# Substitutions in an antibody Fv against a Pseudomonadota peptidase

## The starting design and how it sat

The starting design was an antibody Fv modelled against a peptidase from Pseudomonadota, or possibly one domain of it. All the structures and binding effects described here were predicted by computer, and none was measured.

Target sequence: MTLGARCARWPLALATCSLIALSWTTLSTSPPRLAYNASDSVPIGWYLITPTETLGAGALVLVHLPPAAMAFAAQRGYLPTNVPLLKTVVAVPPQNVCVRGDQVLVDGQIVTKRLHRDREGRALPTWQACRRLAGDELFLLSTTNPESFDSRYFGPVSAGAVIGRAQPLWLESRR

Starting design: VH: QVQLVQSGAEVKKPGASVKVSCKASGYTFILDALHWVRQAPGQGLEWMGYIYPFDGDTKYNEKFRGKATMTSDTSASTAYMELSSLRSDDTAVYYCARNDDDSPALAYWGQGTTVTVSS VL: DIVMTQSPSTLSASVGDRVTITCKASQDIDDDLAWYQQKPGKAPKLLISDATSLESGVPSRFSGSGSGTEFTLTISSLQPDDFATYFCQQYNEEPFTFGQGTKLEIK

Structure prediction before any mutation:
């Protein structure tokens, strides 16, 4: 007696998806992570975080702030302590970066502006340098949020602080 | 008003060390870098490096690597530069300076500290 | 390192003269250049930042021009207070080097 194949499709599909997922996690040397972004720094939604050793300009990354920047942000109430953030790599070696007055420049082109004071009128750190990036230095910005606390205030960040490259999965303001 | 007040003149023998201080007032100390500039007698200006008191980051002119050590004390709003293994050619006026609000140009200067190394 | 070369090394002029001091960079530094005035026994004083931007409180007879590798400080009508040594400095890349200086003397 033949049974209808309709009831068997769902268990087989689930088993196949599970096997694919298990194979992917066992074959990856550094399994990817999921992260939800609720901040305005980048589009709100879910991101896939893939560890990587190579990063180019334009990459979105999940990163730990340097210890002094994290402490400052926590003291000011900008961020909870020990929360990694999504930022865009806007410059890598050997690119030139400058912060002069309220202008942030990469290779001589204005890419964003910095604020002199936060929303409560308190002075923000003034990283006022013009120099060529070297080593594993990355210049990290949110190019969509002018109030982002990032490299425009505390300078370049080591690539060692990057958890992984972020790719959008499900965005709440999809387009 | 931004003020940078340096420690007084020092006379040292070769092989000694000296620590010059630069006390800042009129702004929030950790928010701006402090630079050190050297001027030997009758000579021009030499940029030595800076310290960023926010995180203690330092950049040195390679000419002074190993000679100068820059530190800061946030609680005292004071930057320090230590010169080690002094030689007669370390005789100079040493300035601390703070960048302009809008550029790395040095808008605010200390009065200078004369370090004399007598043979 | 970027080498900054000033000319002339010494300049003699009279009150009322128009004087020009030139600073050449060994590579393109865009407009990342400052001009300083230093009188004997005094700290340097910033005159001009970003090649052309006059600092607050600096007399309008001082002006800066240039970009790339060649820069000029001009004093349109020399005053007695202007006899000093003048330095250029680049801050395009570290180390932030100075020119060797131009001594402006009374003729």
């Amino acid at each position: 007696m033949t049974l209808g194949a309709r009831c068997a499709r769902w268990p087989l599909a689930l088993a196949t998806c599970s096997l694919i997922a298990l194979s992917w996690t066992t074959l990856s040397t550094s399994p990817p992570r999921l992260a939800y972004n609720a901040s305005d720094s980048v589009p709100i939604g879910w991101y896939l975080i893939t560890p990587t050793e190579t990063l180019g300009a334009g990459a979105l990354v999940l990163v730990h702030l340097p210890p002094a920047a994290m402490a400052f942000a926590a003291q000011r109430g900008y961020l909870p302590t020990n929360v990694p953030l999504l930022k865009t790599v806007v410059a890598v070696p050997p690119q030139n970066v400058c912060v002069r007055g309220d202008q942030v420049l990469v290779d001589g082109q204005i890419v964003t502006k910095r604020l002199h004071r936060d929303r409560e009128g308190r002075a923000l750190p003034t990283w006022q340098a013009c120099r060529r990036l070297a080593g594993d230095e990355l210049f990290l910005l949110s190019t969509t949020n002018p109030e982002s606390f990032d490299s425009r205030y505390f300078g370049p960040v080591s690539a060692g602080a990057v958890i992984g490259r972020a790719q959008p999965l499900w965005l709440e303001s999809r387009r | 008003q931004v003020q940078l007040v340096q420690s007084g003149a020092e006379v040292k023998k070769p092989g000694a060390s000296v620590k010059v201080s630069c006390k800042a007032s009129g702004y929030t100390f950790i928010l701006d870098a402090l630079h050190w500039v050297r001027q030997a007698p009758g000579q021009g200006l030499e940029w030595m490096g800076y310290i960023y008191p926010f995180d203690g980051d330092t950049k040195y002119n390679e000419k002074f690597r190993g000679k100068a050590t820059m530190t800061s004390d946030t609680s005292a709003s004071t930057a320090y530069m230590e010169l080690s293994s002094l030689r007669s050619d370390d005789t100079a006026v040493y300035y601390c300076a703070r960048n302009d609000d809008d550029s790395p140009a040095l808008a605010y200067w200390g009065q200078g500290t004369t370090v004399t190394v007598s043979s | 390192d970027i080498v900054m070369t000033q000319s002339p090394s010494t300049l003699s002029a009279s009150v009322g003269d128009r004087v020009t001091i030139t600073c050449k960079a060994s590579q393109d530094i865009d407009d990342d250049l400052a001009w300083y005035q230093q009188k004997p026994g005094k700290a340097p004083k910033l005159l001009i930042s970003d090649a052309t931007s006059l600092e607050s409180g600096v007399p309008s007879r001082f002006s800066g021009s240039g970009s790339g590798t060649e820069f000029t400080l001009t004093i349109s009508s020399l005053q007695p207070d202007d006899f000093a040594t003048y330095f250029c400095q680049q801050y395009n890349e570290e180390p932030f080097t100075f020119g060797q200086g131009t001594k402006l003397e009374i003729k």

Binder residues carry H: for the heavy chain or L: for the light chain, and unprefixed residues belong to the target. Numbering runs sequentially along each chain and follows no antibody scheme.

The heavy chain covered a largely nonpolar patch. In CDR-H1, H:Ile30 rested on Phe72, while H:Leu31 lay across Phe72, Ala123, Leu124 and Pro125 and formed a backbone-to-backbone hydrogen bond with Thr126. In CDR-H2, H:Phe54 sat against Ala68, Ala69, Phe72 and Pro125, and H:Tyr52 leaned on Trp127 while hydrogen-bonding to the backbone of Tyr153.

The remaining contacts were more polar. In CDR-H3, H:Asp101 and H:Asp102 made backbone hydrogen bonds to Gln128 and Gly101, respectively. L:Asp31 and L:Asp32 formed salt bridges with Arg100, and H:Lys59 lay near the similarly charged Arg131.

Each variant was compared with its parent, the best design up to that point.

## H:Leu31→Ser and H:Tyr52→Phe

Combining H:Leu31→Ser in CDR-H1 with H:Tyr52→Phe in CDR-H2 gave a variant that underperformed the parent in silico. Serine removed most of the side chain covering Phe72 and Pro125, and phenylalanine lacked the hydroxyl that had reached Tyr153. The variant could not be placed reliably on the target, and this comparison could not separate the two substitutions. The starting design remained the parent.

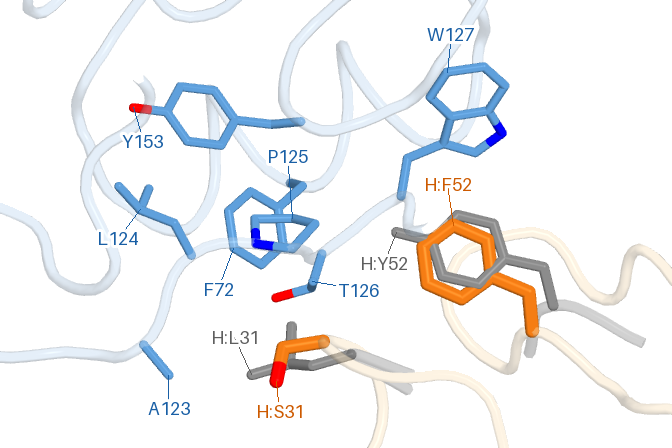
H:Leu31→Ser and H:Tyr52→Phe, with old side chains in gray, new ones in orange, and target residues including Phe72, Trp127 and Tyr153 in blue. Each close-up shows one of several predicted models, with close polar atoms joined by dashes; the discussion ignores those that don't recur across predictions.

## H:Phe54→Tyr

H:Phe54→Tyr, in CDR-H2, underperformed by a wide margin in silico and was dropped. The original ring had fitted against Pro125 and the helical residues Ala68, Ala69 and Phe72. No dependable binding mode emerged for tyrosine. Its hydroxyl may have crowded this nonpolar site, or been cut off from water without finding a hydrogen-bond partner.

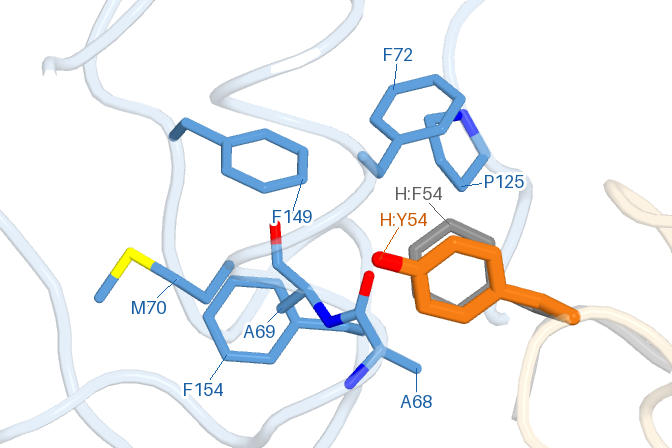
H:Phe54→Tyr laid onto the parent's pose, near target Ala68, Ala69, Phe72, Pro125 and Phe154.

## H:Leu31→Ser

On its own, H:Leu31→Ser underperformed in silico, so the parent stayed. The predicted placement was too uncertain to give new contacts, but a short, polar serine probably could not replace leucine's coverage of Phe72 and the Ala123–Pro125 stretch. This substitution could therefore have accounted for the earlier pair's loss.

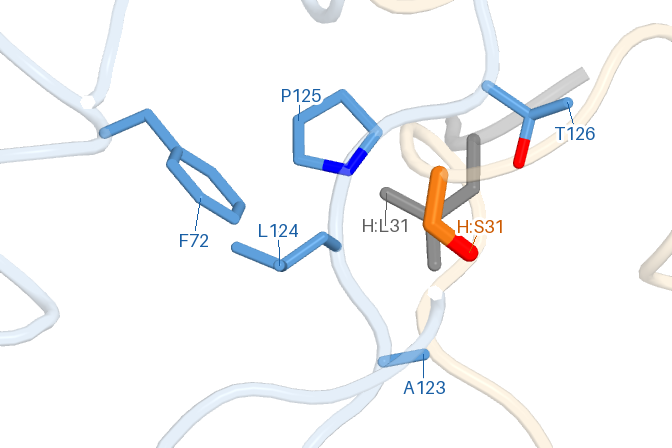
H:Leu31→Ser beside target Phe72 and Ala123 through Thr126.

## H:Leu31→Arg

The H:Leu31→Arg variant underperformed in silico and was set aside. It too lacked a trustworthy pose. Arginine has a long hydrocarbon stem, but its charged tip is costly to bury. Together with the serine result, this suggested that the surface leucine had covered needed nonpolar bulk, and that length alone was insufficient.

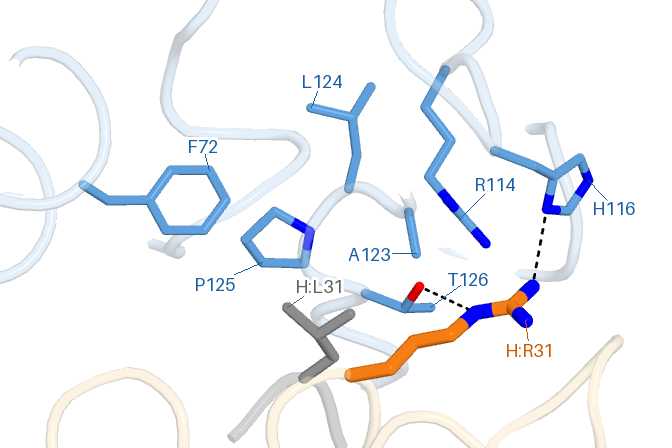
H:Leu31→Arg with target residues including Phe72, Arg114, His116 and Pro125.

## H:Tyr52→Phe

Made alone, H:Tyr52→Phe greatly outperformed the starting design in silico and became the parent. The ring lost its hydrogen bond to the Tyr153 backbone, kept its contact with Trp127 and now also lay against Thr126.

A hydrogen bond helps only if it repays the cost of stripping water from its partners and holding them in position. This one may not have, and losing it perhaps let the ring settle more closely. The result also pointed to serine as the liability in the first variant.

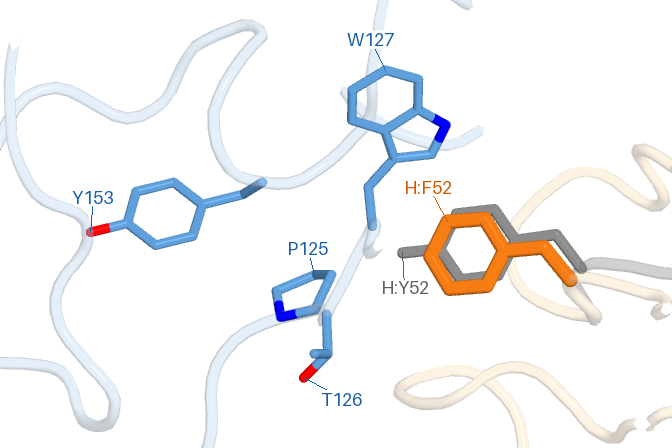
H:Tyr52→Phe among target Pro125, Thr126, Trp127 and Tyr153.

## H:Leu31→Gly and L:Ser53→Lys

With H:Leu31→Gly in CDR-H1 and L:Ser53→Lys in CDR-L2, the design underperformed heavily in silico, and neither substitution was kept. Glycine preserved the backbone hydrogen bonding to Thr126 but gave up leucine's packing against Phe72, Ala123 and Pro125. The light-chain position had no persistent target contact before or after. Lost packing was thus the likelier cause, although glycine was not tested alone.

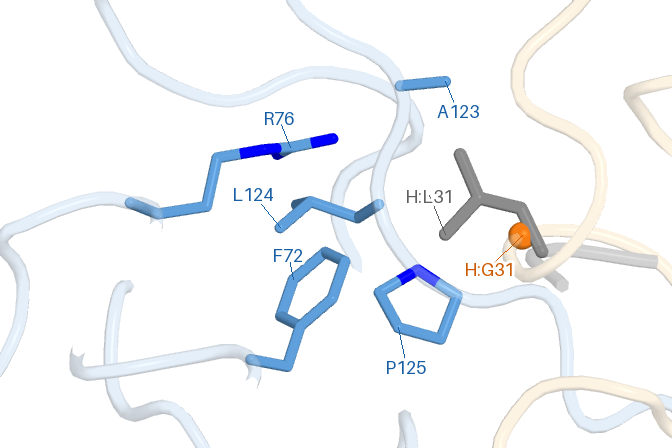
H:Leu31→Gly facing target Phe72, Arg76 and Ala123 through Pro125.

## H:Asn99→Gln

In CDR-H3, H:Asn99→Gln roughly matched the parent in silico and was not adopted. Asparagine had only grazed Thr126, whereas the longer glutamine hydrogen-bonded to its backbone. The cost of ordering a more flexible side chain may have cancelled the benefit.

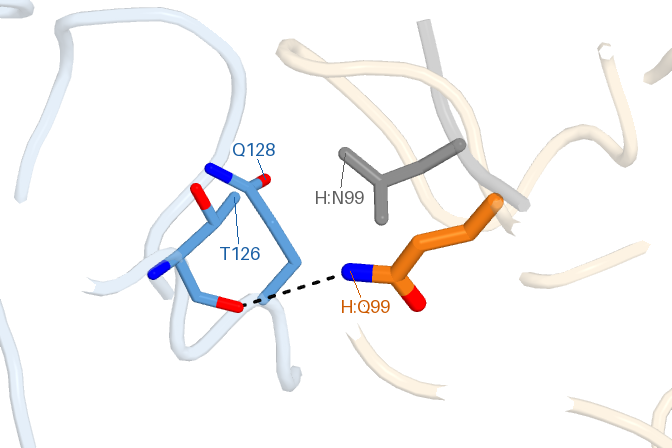
H:Asn99→Gln near target Thr126 and Gln128.

## H:Asp102→His and L:Phe96→Asp

The pairing of H:Asp102→His in CDR-H3 with L:Phe96→Asp in CDR-L3 underperformed in silico, leaving the parent unchanged. H:Asp102 had brushed Gly101 and His116, while the new histidine both packed against His116 and hydrogen-bonded to it. Neither residue at the light-chain position engaged the target consistently.

These contacts did not explain the loss. Replacing an aromatic ring with a charge where heavy and light chains usually meet may have disturbed the Fv itself, but that substitution was never isolated.

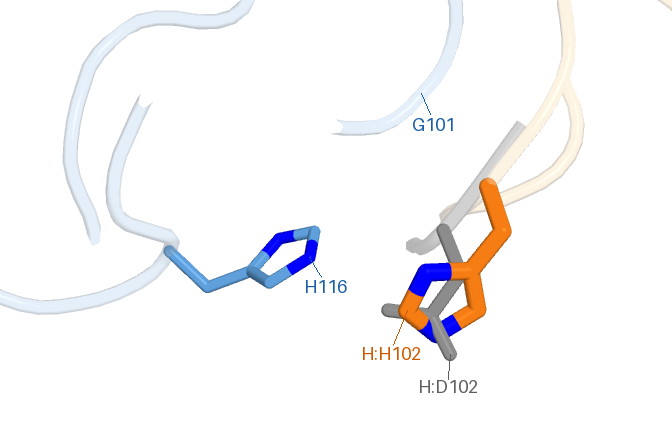
H:Asp102→His with target Gly101 and His116.

## H:Ala107→Asp

H:Ala107→Asp, in CDR-H3, made little difference in silico and was not carried forward. Neither side chain held a contact with the target. Elsewhere in the loop, H:Asp101 and H:Ser103 gained backbone hydrogen bonds to Gln128, and H:Asp102 gained a hydrogen bond to His116. These additions brought no clear predicted advantage.

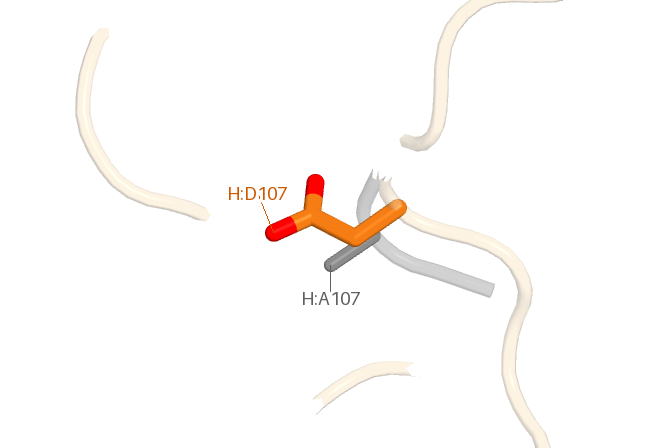
H:Ala107→Asp, with no target residue close enough to be drawn.

## H:Asp102→Ser

The CDR-H3 variant H:Asp102→Ser performed on a par with the parent in silico, and aspartate was retained. Marginal contact with Gly101 and His116 became marginal contact with Gly101 alone, suggesting that the negative charge contributed little here.

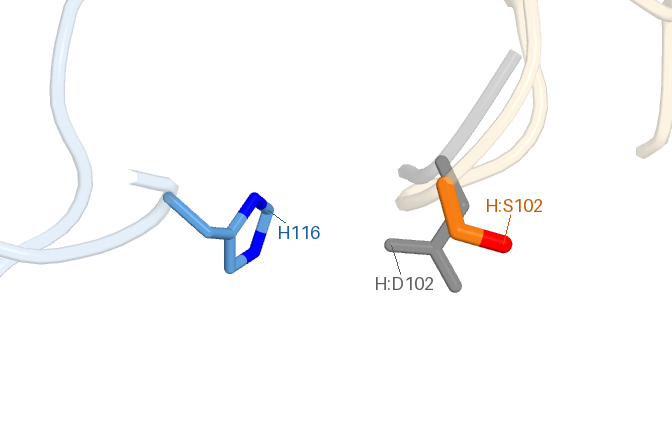
H:Asp102→Ser next to target His116.

## H:Leu31→Phe and L:Asp32→Asn

Together, H:Leu31→Phe in CDR-H1 and L:Asp32→Asn in CDR-L1 outperformed the parent in silico, and both were carried forward. Phenylalanine kept the contacts with Phe72, Ala123, Pro125 and the Thr126 backbone, and reached Leu124, which leucine had no longer packed against in the parent. L:Asn32 replaced the salt bridge to Arg100 with a hydrogen bond.

The changes spread further. H:Tyr50 gained a hydrogen bond to Arg131, and H:Asp100 and H:Asp101 gained backbone hydrogen bonds to Gln128. Meanwhile, H:Ile30 lost its packing with Phe72, and H:Asp32 lost a hydrogen bond to Thr126. This variant alone could not assign the credit to either substitution.

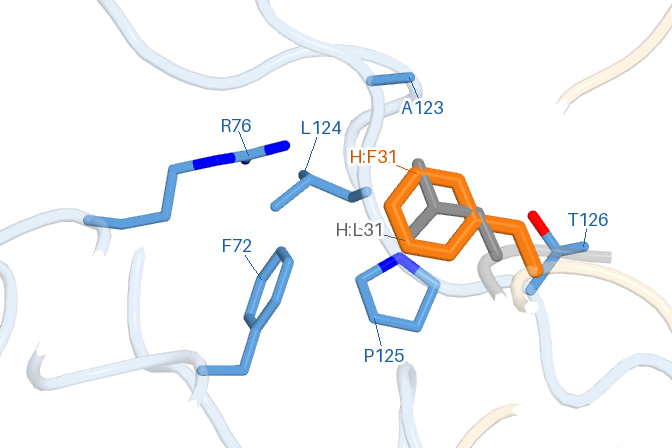
H:Leu31→Phe with target Phe72, Arg76 and Ala123 through Thr126.

## H:Pro104→Gln and L:Tyr91→Arg

A variant carrying H:Pro104→Gln in CDR-H3 and L:Tyr91→Arg in CDR-L3 underperformed severely in silico and was discarded. Proline had nestled against Arg100, Gln128 and Ala129, while tyrosine had only skimmed Cys130. The new complex could not be modelled with confidence. Glutamine may have loosened a loop that proline held in shape, or arginine may have been repelled by the target's arginine-rich surface. Either or both could have mattered.

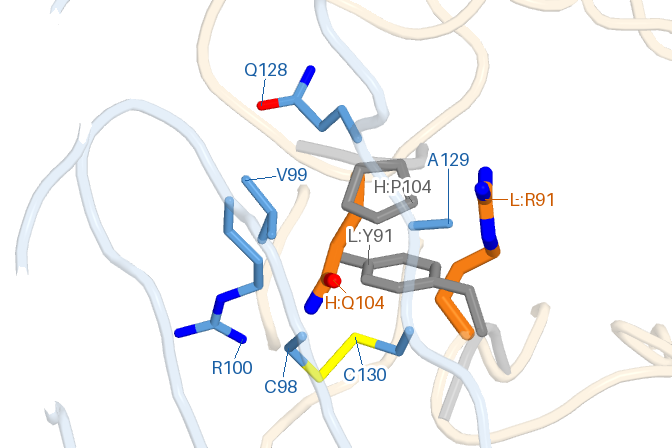
H:Pro104→Gln and L:Tyr91→Arg laid onto the parent's pose, near target Arg100, Gln128, Ala129 and Cys130.

## L:Asn32→Asp

The CDR-L1 reversion L:Asn32→Asp strongly underperformed in silico, so asparagine stayed. Aspartate restored the salt bridge to Arg100, but L:Asp50 stopped packing against that arginine. At Arg131, H:Asp57 gained a salt bridge and L:Glu94 gained packing.

With L:Asp31 and L:Asp50 already around Arg100, another carboxylate may have crowded too much negative charge together. This comparison isolated the predicted value of L:Asn32 when H:Phe31 was present, and left no evidence that H:Phe31 helped by itself.

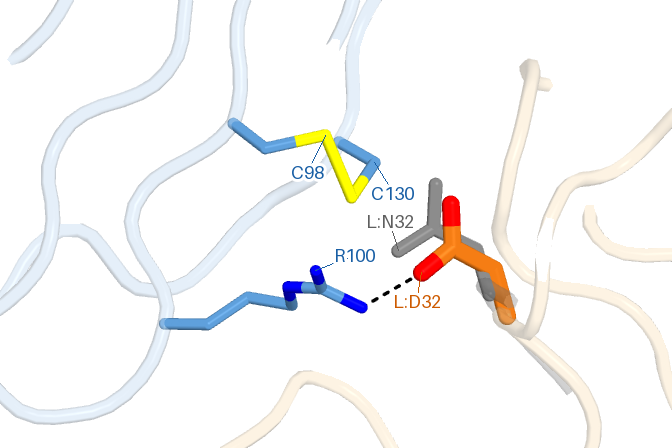
L:Asn32→Asp beside target Cys98, Arg100 and Cys130.

## H:Asn99→Asp

After H:Asn99→Asp in CDR-H3, the design underperformed by a large margin in silico, and the parent stood. Both side chains made only glancing contact with Gln128. Elsewhere, H:Tyr50 lost its hydrogen bond to Arg131, H:Pro104 its packing with Gln128, and L:Asn92 its backbone hydrogen bond to Asn96, although L:Glu94 gained packing with Arg131.

Neutral glutamine had been tolerated here in an earlier parent, so charge was the plausible problem. An extra acid beside H:Asp100, H:Asp101 and H:Asp102 may have shifted the loop.

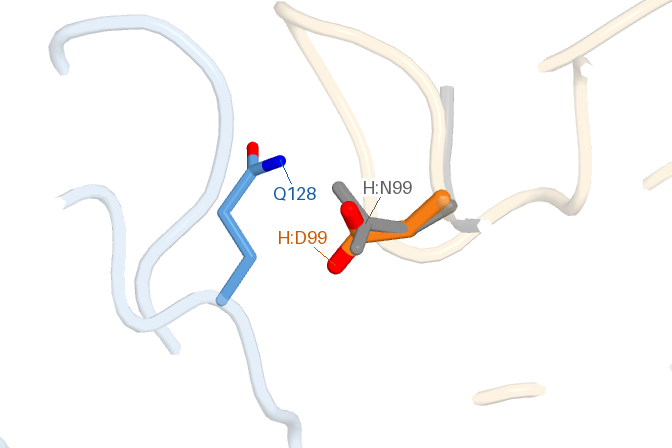
H:Asn99→Asp near target Gln128.

## The resulting design

The best design carried H:Leu31→Phe, H:Tyr52→Phe and L:Asp32→Asn. It far outperformed the starting design in silico, although its interface was predicted with only moderate confidence.

Final sequence: VH: QVQLVQSGAEVKKPGASVKVSCKASGYTFIFDALHWVRQAPGQGLEWMGYIFPFDGDTKYNEKFRGKATMTSDTSASTAYMELSSLRSDDTAVYYCARNDDDSPALAYWGQGTTVTVSS VL: DIVMTQSPSTLSASVGDRVTITCKASQDIDDNLAWYQQKPGKAPKLLISDATSLESGVPSRFSGSGSGTEFTLTISSLQPDDFATYFCQQYNEEPFTFGQGTKLEIK

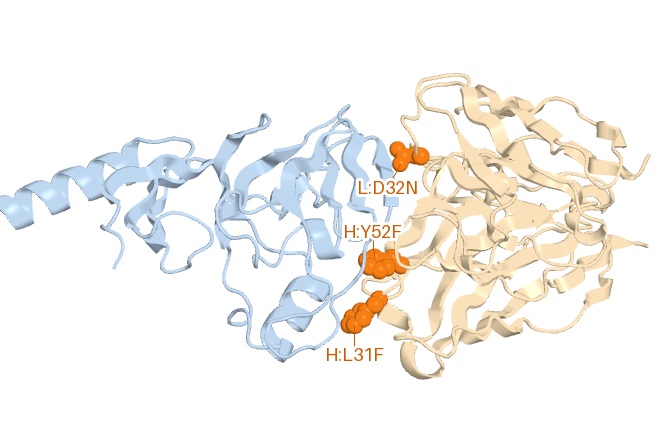
The whole final complex, with the target in pale blue, the binder in pale orange, and H:Phe31, H:Phe52 and L:Asn32 as orange spheres.

## What this target wanted from a binder

The predictions favored nonpolar bulk over the surface formed by Phe72, Pro125 and Trp127: leucine or phenylalanine at H:31, and phenylalanine at H:52 and H:54. Variants with a small or charged residue at H:31 fared worse, as did tyrosine at either CDR-H2 position.

Along Gln128, the favored CDR-H3 relied on backbone hydrogen bonds, kept H:Pro104 and had a neutral amide at H:99. Around Arg100, the predictions preferred neutral L:Asn32 alongside acidic L:Asp31 and L:Asp50, while L:Glu94 and L:Glu93 paired with Arg131 and Arg132, respectively. Despite this basic surface, they argued against aspartate at L:32 or H:99, and against assuming that an added salt bridge or hydrogen bond would improve a design.